The target is a DUF4115 domain-containing protein from the Burkholderia cepacia complex.

Target sequence: MAAGQSMIELKVKQDCWFSVRDKNGKELFSALVRAGETKQVAGDGPFKVTIGNKAGLDTVAFDGKPVDPAKYSAARGNVARFTLP

Starting antibody Fv, with heavy (HC) and light (LC) chains each numbered sequentially: VH: EVQLVESGGGLVQPGGSLRLSCAASGFTSTLDIDVWVRQAPGKGLEWVAFILFDDDEKYYADTMKGRFTISRDNSKNTLYLQMNSLRAEDTAVYYCTRFPFGNPNEHVWGQGTLVTVSS VL: DIQMTQSPSSLSASVGDRVTITCSASSSVYEVYWYQQKPGKSPKPWIYRTDTLQSGVPSRFSGSGSGTDFTLTISSLQPEDFATYYCQHINVDSWTFGQGTKVEIK

A model of the two together, with the target as the first chain:
Amino acid sequence: MAAGQSMIELKVKQDCWFSVRDKNGKELFSALVRAGETKQVAGDGPFKVTIGNKAGLDTVAFDGKPVDPAKYSAARGNVARFTLP
Amino acid sequence: EVQLVESGGGLVQPGGSLRLSCAASGFTSTLDIDVWVRQAPGKGLEWVAFILFDDDEKYYADTMKGRFTISRDNSKNTLYLQMNSLRAEDTAVYYCTRFPFGNPNEHVWGQGTLVTVSS
Amino acid sequence: DIQMTQSPSSLSASVGDRVTITCSASSSVYEVYWYQQKPGKSPKPWIYRTDTLQSGVPSRFSGSGSGTDFTLTISSLQPEDFATYYCQHINVDSWTFGQGTKVEIK
């Protein structure tokens, strides 16, 4: 991980699609994270994050700190879209 | 085994409407994406619309701009495409496909249904 | 707005030839998908996640690439491989196909 980069960590209790784009729109990660796995993505923020099957989400952390669930727990649909930080 | 069968294609005049159906059997995982793709005669594949995970996450190609509506009836295992204000450039074979995001190796396509928009 | 551009648009080759098809994205993407389509038939999923063969796809096919540049390679072309091949990018809110590459018998 290069100096000055940030880290996003996703933990899931069900299979979830996890997609991360950096500030320039580069697709850093776009794939399924399997139930019980932890996925880490490093890059240059701010990030656009999408999580499909958000009901399966356990936790999201940014630079080691838990992300406020309000960023991804909106009631509409089973897809969460938010930015980090 | 998932099978997809499209129906509802046919000949229609410009400005008309058609409703396409895609009957699914052998339904698999909860992360499937239900998709319509079309192919004009002699041309490449063009994405039309899909439903992502649930009925509230529907997405359309810009070229369909408010004329087409994708929907799904889970009680019938059927995907629909309502096409309104049809134009000659909408002439194509319309395929439904189900992308099992959790297991792409089980990705399947229907055989297609032809829509012809002509006076 | 990702654009997928395939090269070449068509090619003629003989049985036994090594064939390479390229797919270029207008900006960096994580992975691409490939489809084979024969005339009058629906597309068949062929390669997923850039480099993994769909079940039943012969081992003479391979996929590779990263960033903006991806390839499909057939190591020794067979008669059944004459078809049109499409690359594709999948995003959470859109699908984008390349324009296709037609592989014809010489």

Nothing here has been measured: every structure and every effect on binding is a model's prediction.

## Step 1: HC L52Q

The HC L52Q variant's affinity is estimated to be close to that of the reference, the best design so far. In CDR-H2, leucine rests against target V79, whereas glutamine hydrogen-bonds to target R81. The polar contact seems to compensate for the hydrophobic one, and leucine stays.

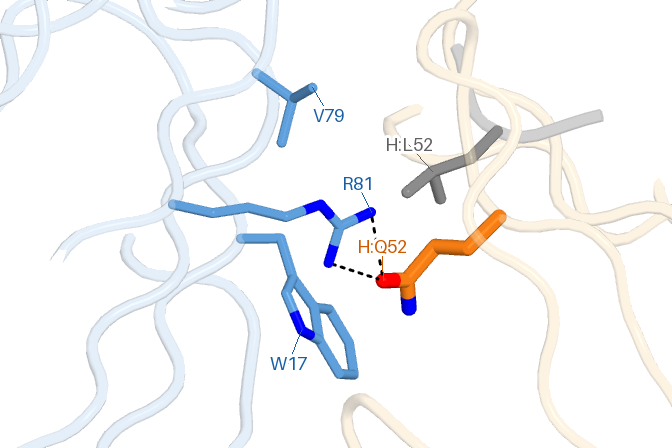
HC L52Q near target W17, V79 and R81, with the old side chain gray, the new one orange and target residues blue. Only one of the repeated predictions is pictured each time, with dashes for its possible hydrogen bonds; the text goes by what most predictions agree on, which may be fewer bonds.

## Step 2: LC H89N

Under LC H89N, predicted binding is far worse. This CDR-L3 histidine hydrogen-bonds to target E27, and the variant cannot be placed reliably. Asparagine is also polar, but may be too short to reach the carboxylate. Histidine stays.

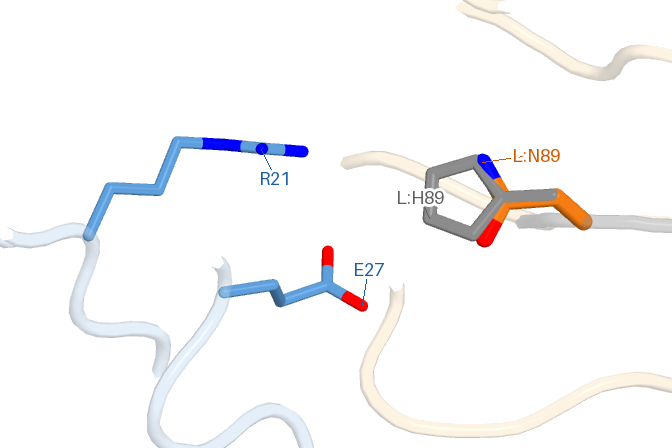
LC H89N, overlaid on the earlier pose, with target R21 and E27.

## Step 3: LC Y30M

In simulations, the LC Y30M variant is predicted to bind less favorably than the reference, and it is dropped. The CDR-L1 tyrosine lies along target F29, S30 and A31, while its backbone hydrogen-bonds to target E27. Flexible methionine may fit this strand poorly, though its placement is too uncertain to tell.

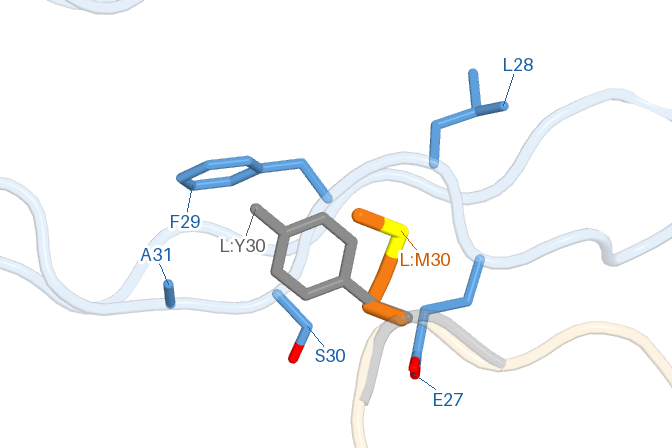
LC Y30M, overlaid on the earlier pose, with target E27 through A31.

## Step 4: HC F101Y

The HC F101Y variant's estimated affinity is lower than the reference's. Phenylalanine in CDR-H3 sits against target W17, and tyrosine yields no dependable pose. The added hydroxyl may be unwelcome in a hydrophobic contact, and the edit is discarded.

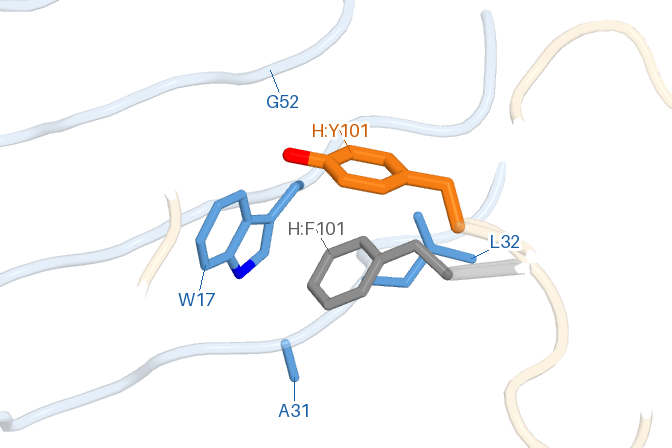
HC F101Y, overlaid on the earlier pose, with target W17, A31, L32 and G52.

## Step 5: HC L31Q and HC F101N

With HC L31Q and HC F101N together, predicted binding is worse. Amides replace the CDR-H1 leucine touching target N53 and the phenylalanine touching target W17, and the resulting pose is uncertain. Losing nonpolar packing is a plausible cause, but neither edit can be blamed individually. Both are dropped.

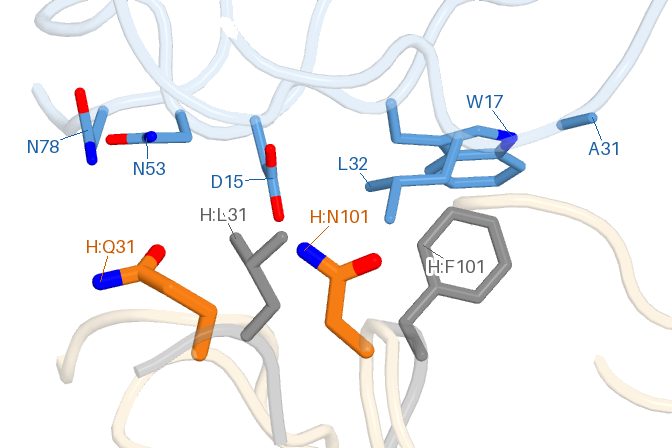
HC L31Q and HC F101N, overlaid on the earlier pose, with target residues including W17 and N53.

## Step 6: LC I90F

In the modelled complex, the LC I90F variant is expected to bind more favorably, and it becomes the reference. Isoleucine in CDR-L3 has no lasting target contact, and phenylalanine only grazes target E27. That hardly explains the gain, although the larger ring might brace the loop.

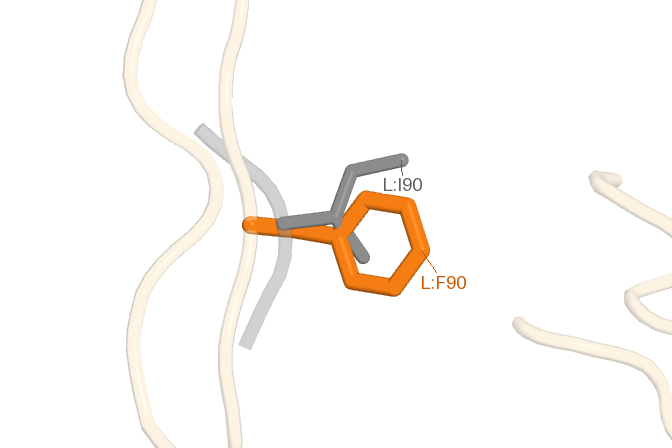
LC I90F, with no target residue close enough to draw.

## Step 7: HC N105A

The HC N105A variant's affinity is estimated to exceed the reference's, so the edit is carried forward. Neither asparagine nor alanine at this CDR-H3 position keeps in contact with the target. The contacts offer no explanation, and any effect on loop shape is conjecture.

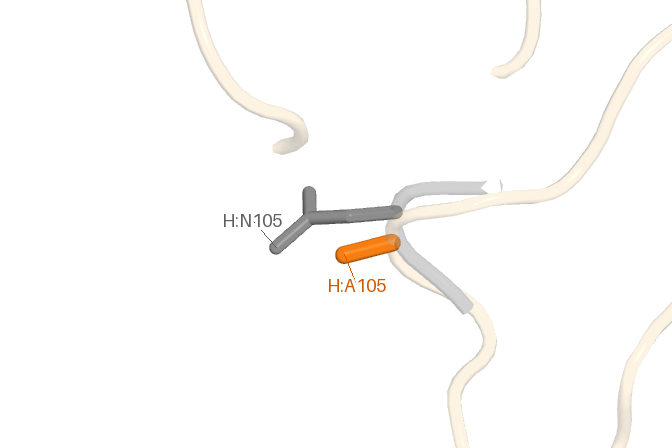
HC N105A, with no target residue close enough to draw.

## Step 8: HC Y59E

Under HC Y59E, predicted binding is essentially unaffected. The CDR-H2 tyrosine's hydrogen bond to target R81 becomes a salt bridge. Charged groups pay to shed water, which may cancel the added attraction. Tyrosine stays.

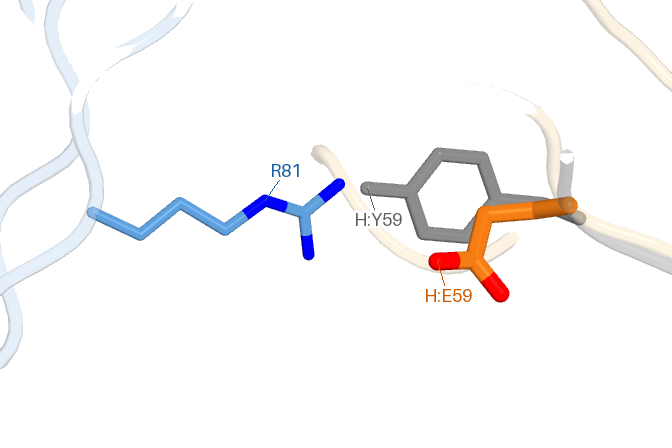
HC Y59E with target R81.

## Step 9: HC F53W and LC Y30Q

In simulations, the variant combining HC F53W and LC Y30Q is predicted to bind less favorably than the reference. In CDR-H2, phenylalanine nestles against target W17, G52 and V79, while the bulkier tryptophan meets target N78 instead. Glutamine still touches target F29 and S30, but loses target L28 and the backbone bond to target E27.

Nearby, LC S28 loses its contacts, although LC V92 gains target S19 and LC D93 pairs with target R21. Either edit could be responsible for the decline, and neither is kept.

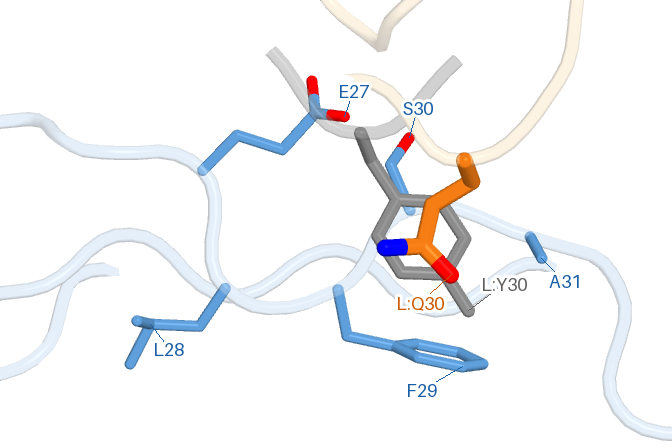
LC Y30Q with target E27 through A31.

## Step 10: LC S28D

The LC S28D variant's estimated affinity is close to the reference's. Aspartate in CDR-L1 preserves serine's contact with target K26 and its backbone bond to target E27, and adds a salt bridge to the lysine. Water may screen that pairing enough to leave little benefit. Serine stays.

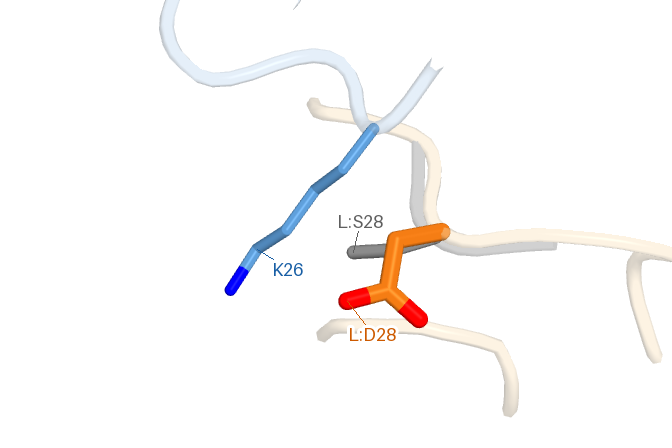
LC S28D with target K26.

## Step 11: LC R49M

Under LC R49M, predicted binding is worse. The CDR-L2 arginine only brushes target L32, and methionine has no steady contact. Elsewhere, HC L31, HC E57 and HC F101 lose contacts with target D15, R81 and A31, respectively, while LC D93 gains a salt bridge to target R21. Arginine may help position the chains indirectly, and it stays.

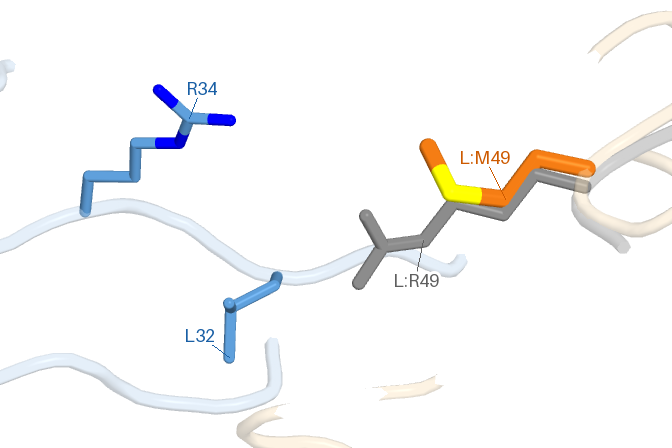
LC R49M with target L32 and R34.

## Step 12: LC Y30T

In the modelled complex, the LC Y30T variant is predicted to bind more favorably, and it becomes the reference. Threonine gives up target L28 but retains the backbone bond to target E27 and the packing against target F29 and S30. It adds hydrogen bonds to target E27 and the backbone of target S30, suggesting that a hydroxyl close to the main chain suits this strand.

LC N91 also gains a bond to target S30, and LC D93 pairs with target R21. These changes apparently outweigh LC S28's loosened hold and HC F101's lost contact with target A31.

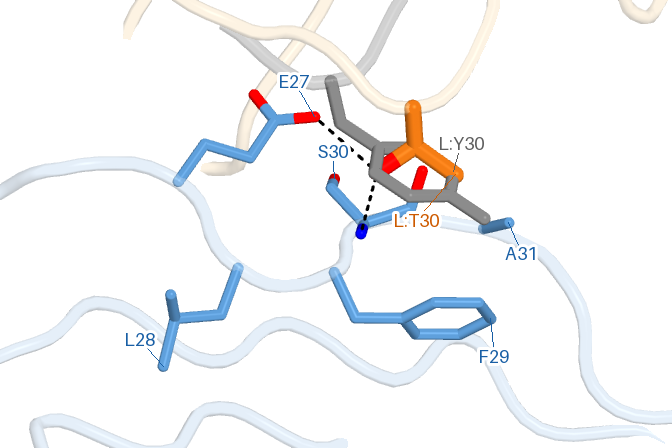
LC Y30T with target E27 through A31.

## Step 13: LC N91V

The LC N91V variant's affinity is estimated to be far below the reference's. This CDR-L3 asparagine hydrogen-bonds to target S19, E27 and S30 and leans against target R21. Valine merely rests against target E27, probably leaving polar groups without partners. HC F101 regains target A31, but the edit is rejected.

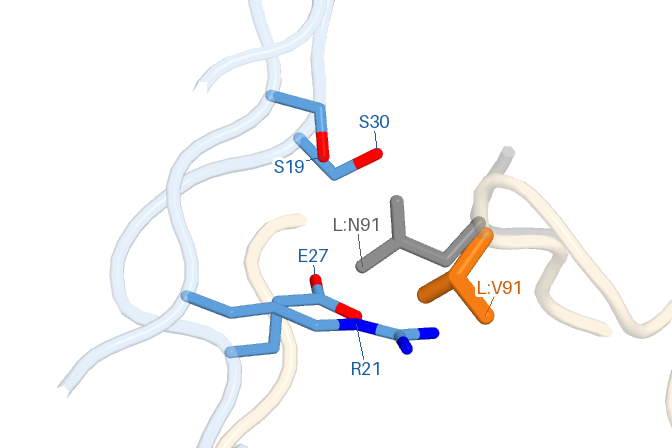
LC N91V with target S19, R21, E27 and S30.

## Step 14: LC N91A

Under LC N91A, predicted binding is far worse. Alanine makes only glancing contact with target W17, R21, E27 and S30. Since a smaller side chain also fares badly, missing hydrogen bonds explain both losses better than crowding by valine does. Asparagine stays.

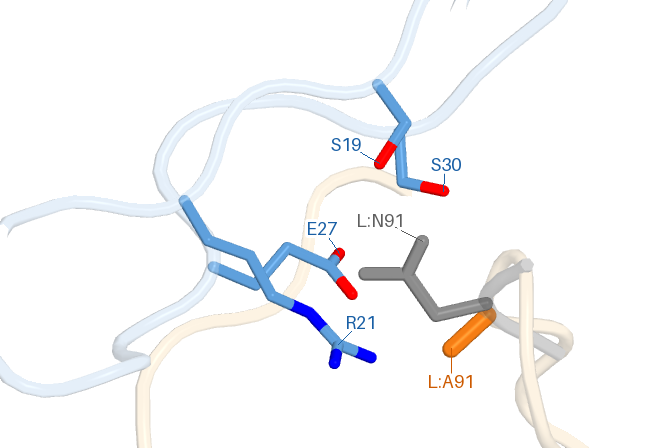
LC N91A with target S19, R21, E27 and S30.

## Step 15: HC F99M and LC N91S

In simulations, the variant with HC F99M and LC N91S is expected to bind less favorably than the reference. HC position 99, in CDR-H3, has no steady target contact before or after. Serine hydrogen-bonds to target R21 in place of asparagine's wider network, and HC D55 gains a salt bridge to target R81. Retained polarity may soften the loss relative to alanine, but the paired edit clouds that comparison. Neither edit is kept.

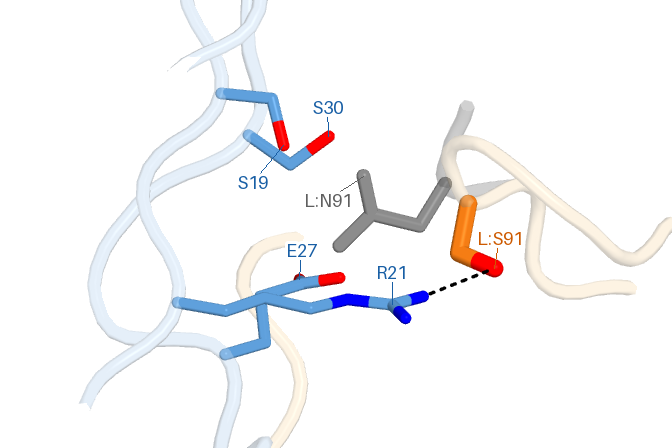
LC N91S with target S19, R21, E27 and S30.

## Step 16: LC S28D

With LC T30 now in place, the LC S28D variant's estimated affinity is close to the reference's. Serine only skims target K26 and E27, while aspartate lies against the lysine and forms a salt bridge. Again the charge pair brings no evident benefit, and serine stays.

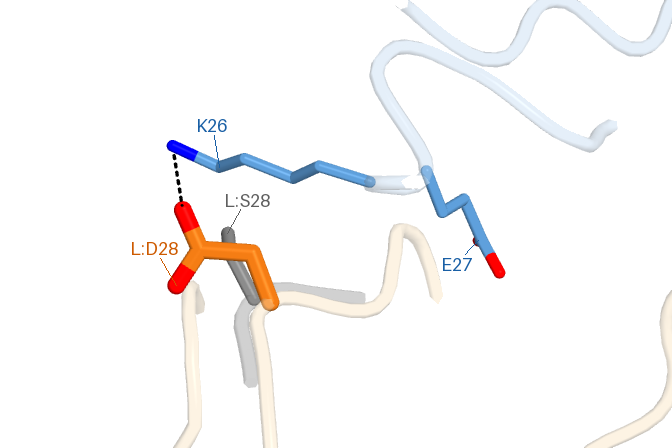
LC S28D with target K26 and E27.

## Step 17: HC F101L and HC G102N

With HC F101L and HC G102N together, predicted binding is better, and both edits enter the reference. Leucine preserves phenylalanine's contacts with target W17 and L32, so an aromatic ring appears unnecessary. Next door, asparagine trades glycine's backbone bond to target R34 for packing against target D15 and L32.

HC L31 also reaches target G52 and HC D55 pairs with target R81, while LC N91 loses its bond to target S30. CDR-H3 may fit more snugly, but neither edit can be credited alone.

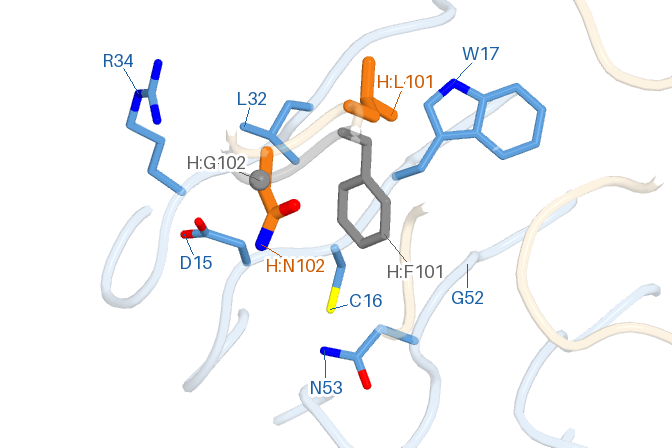
HC F101L and HC G102N with target residues including D15, W17, L32 and R34.

## Step 18: LC T30Y

In the modelled complex, the LC T30Y variant is predicted to bind less favorably than the reference. Tyrosine keeps the backbone bond to target E27 and covers target F29, S30 and A31, but lacks threonine's additional hydrogen bonds. HC N102 also loses target D15. The reversal supports the value of a short polar side chain here, and threonine stays.

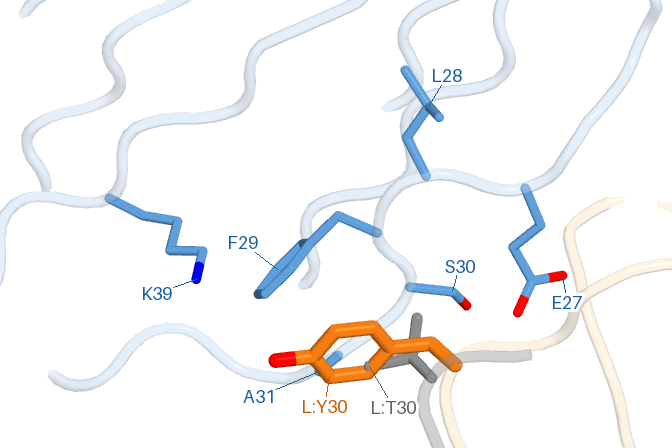
LC T30Y with target residues including E27, F29, S30 and A31.

## The final design and what the target favors

The best design comes from step 17 and carries LC Y30T, LC I90F, HC F101L, HC G102N and HC N105A. It is predicted to bind far better than the start, with a confidently modelled interface.

Final sequence: VH: EVQLVESGGGLVQPGGSLRLSCAASGFTSTLDIDVWVRQAPGKGLEWVAFILFDDDEKYYADTMKGRFTISRDNSKNTLYLQMNSLRAEDTAVYYCTRFPLNNPAEHVWGQGTLVTVSS VL: DIQMTQSPSSLSASVGDRVTITCSASSSVTEVYWYQQKPGKSPKPWIYRTDTLQSGVPSRFSGSGSGTDFTLTISSLQPEDFATYYCQHFNVDSWTFGQGTKVEIK

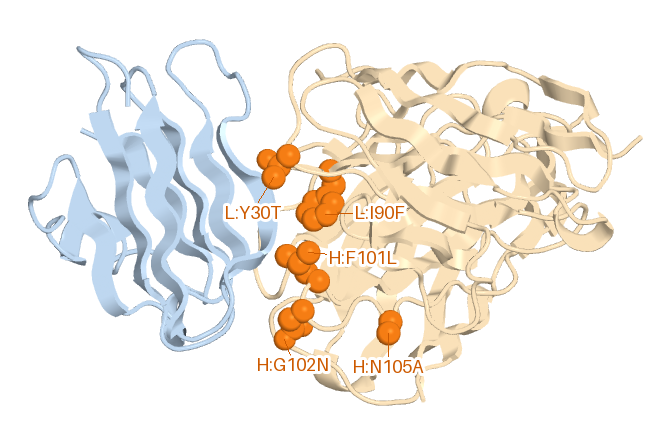
The whole final complex, with the target pale blue, the binder pale orange and side chains that differ from the start as orange spheres.

The predictions favor precisely placed hydrogen bonds around target E27, supplied by histidine at LC 89, asparagine at LC 91 and threonine at LC 30. Shortening LC H89 or making LC 91 nonpolar carries the largest predicted penalties, and longer side chains at LC 30 fare worse than threonine.

Around target W17, they favor hydrophobic side chains: HC L101, HC F53, LC V92 and LC F90, which reaches the tryptophan in the final model. HC L31 and HC N102 extend the packing toward target D15. Polar groups at HC 101 look best avoided, as does tryptophan at HC 53, though the latter appears only alongside another edit.

In the final model, HC D55, HC D56 and LC D93 pair with target R81, R76 and R21, respectively, yet new salt bridges at HC 59 or LC 28 bring no predicted gain. Residues with little direct contact also count: the predictions favor alanine at HC 105, and arginine over methionine at LC 49 despite the like charge of nearby target R34.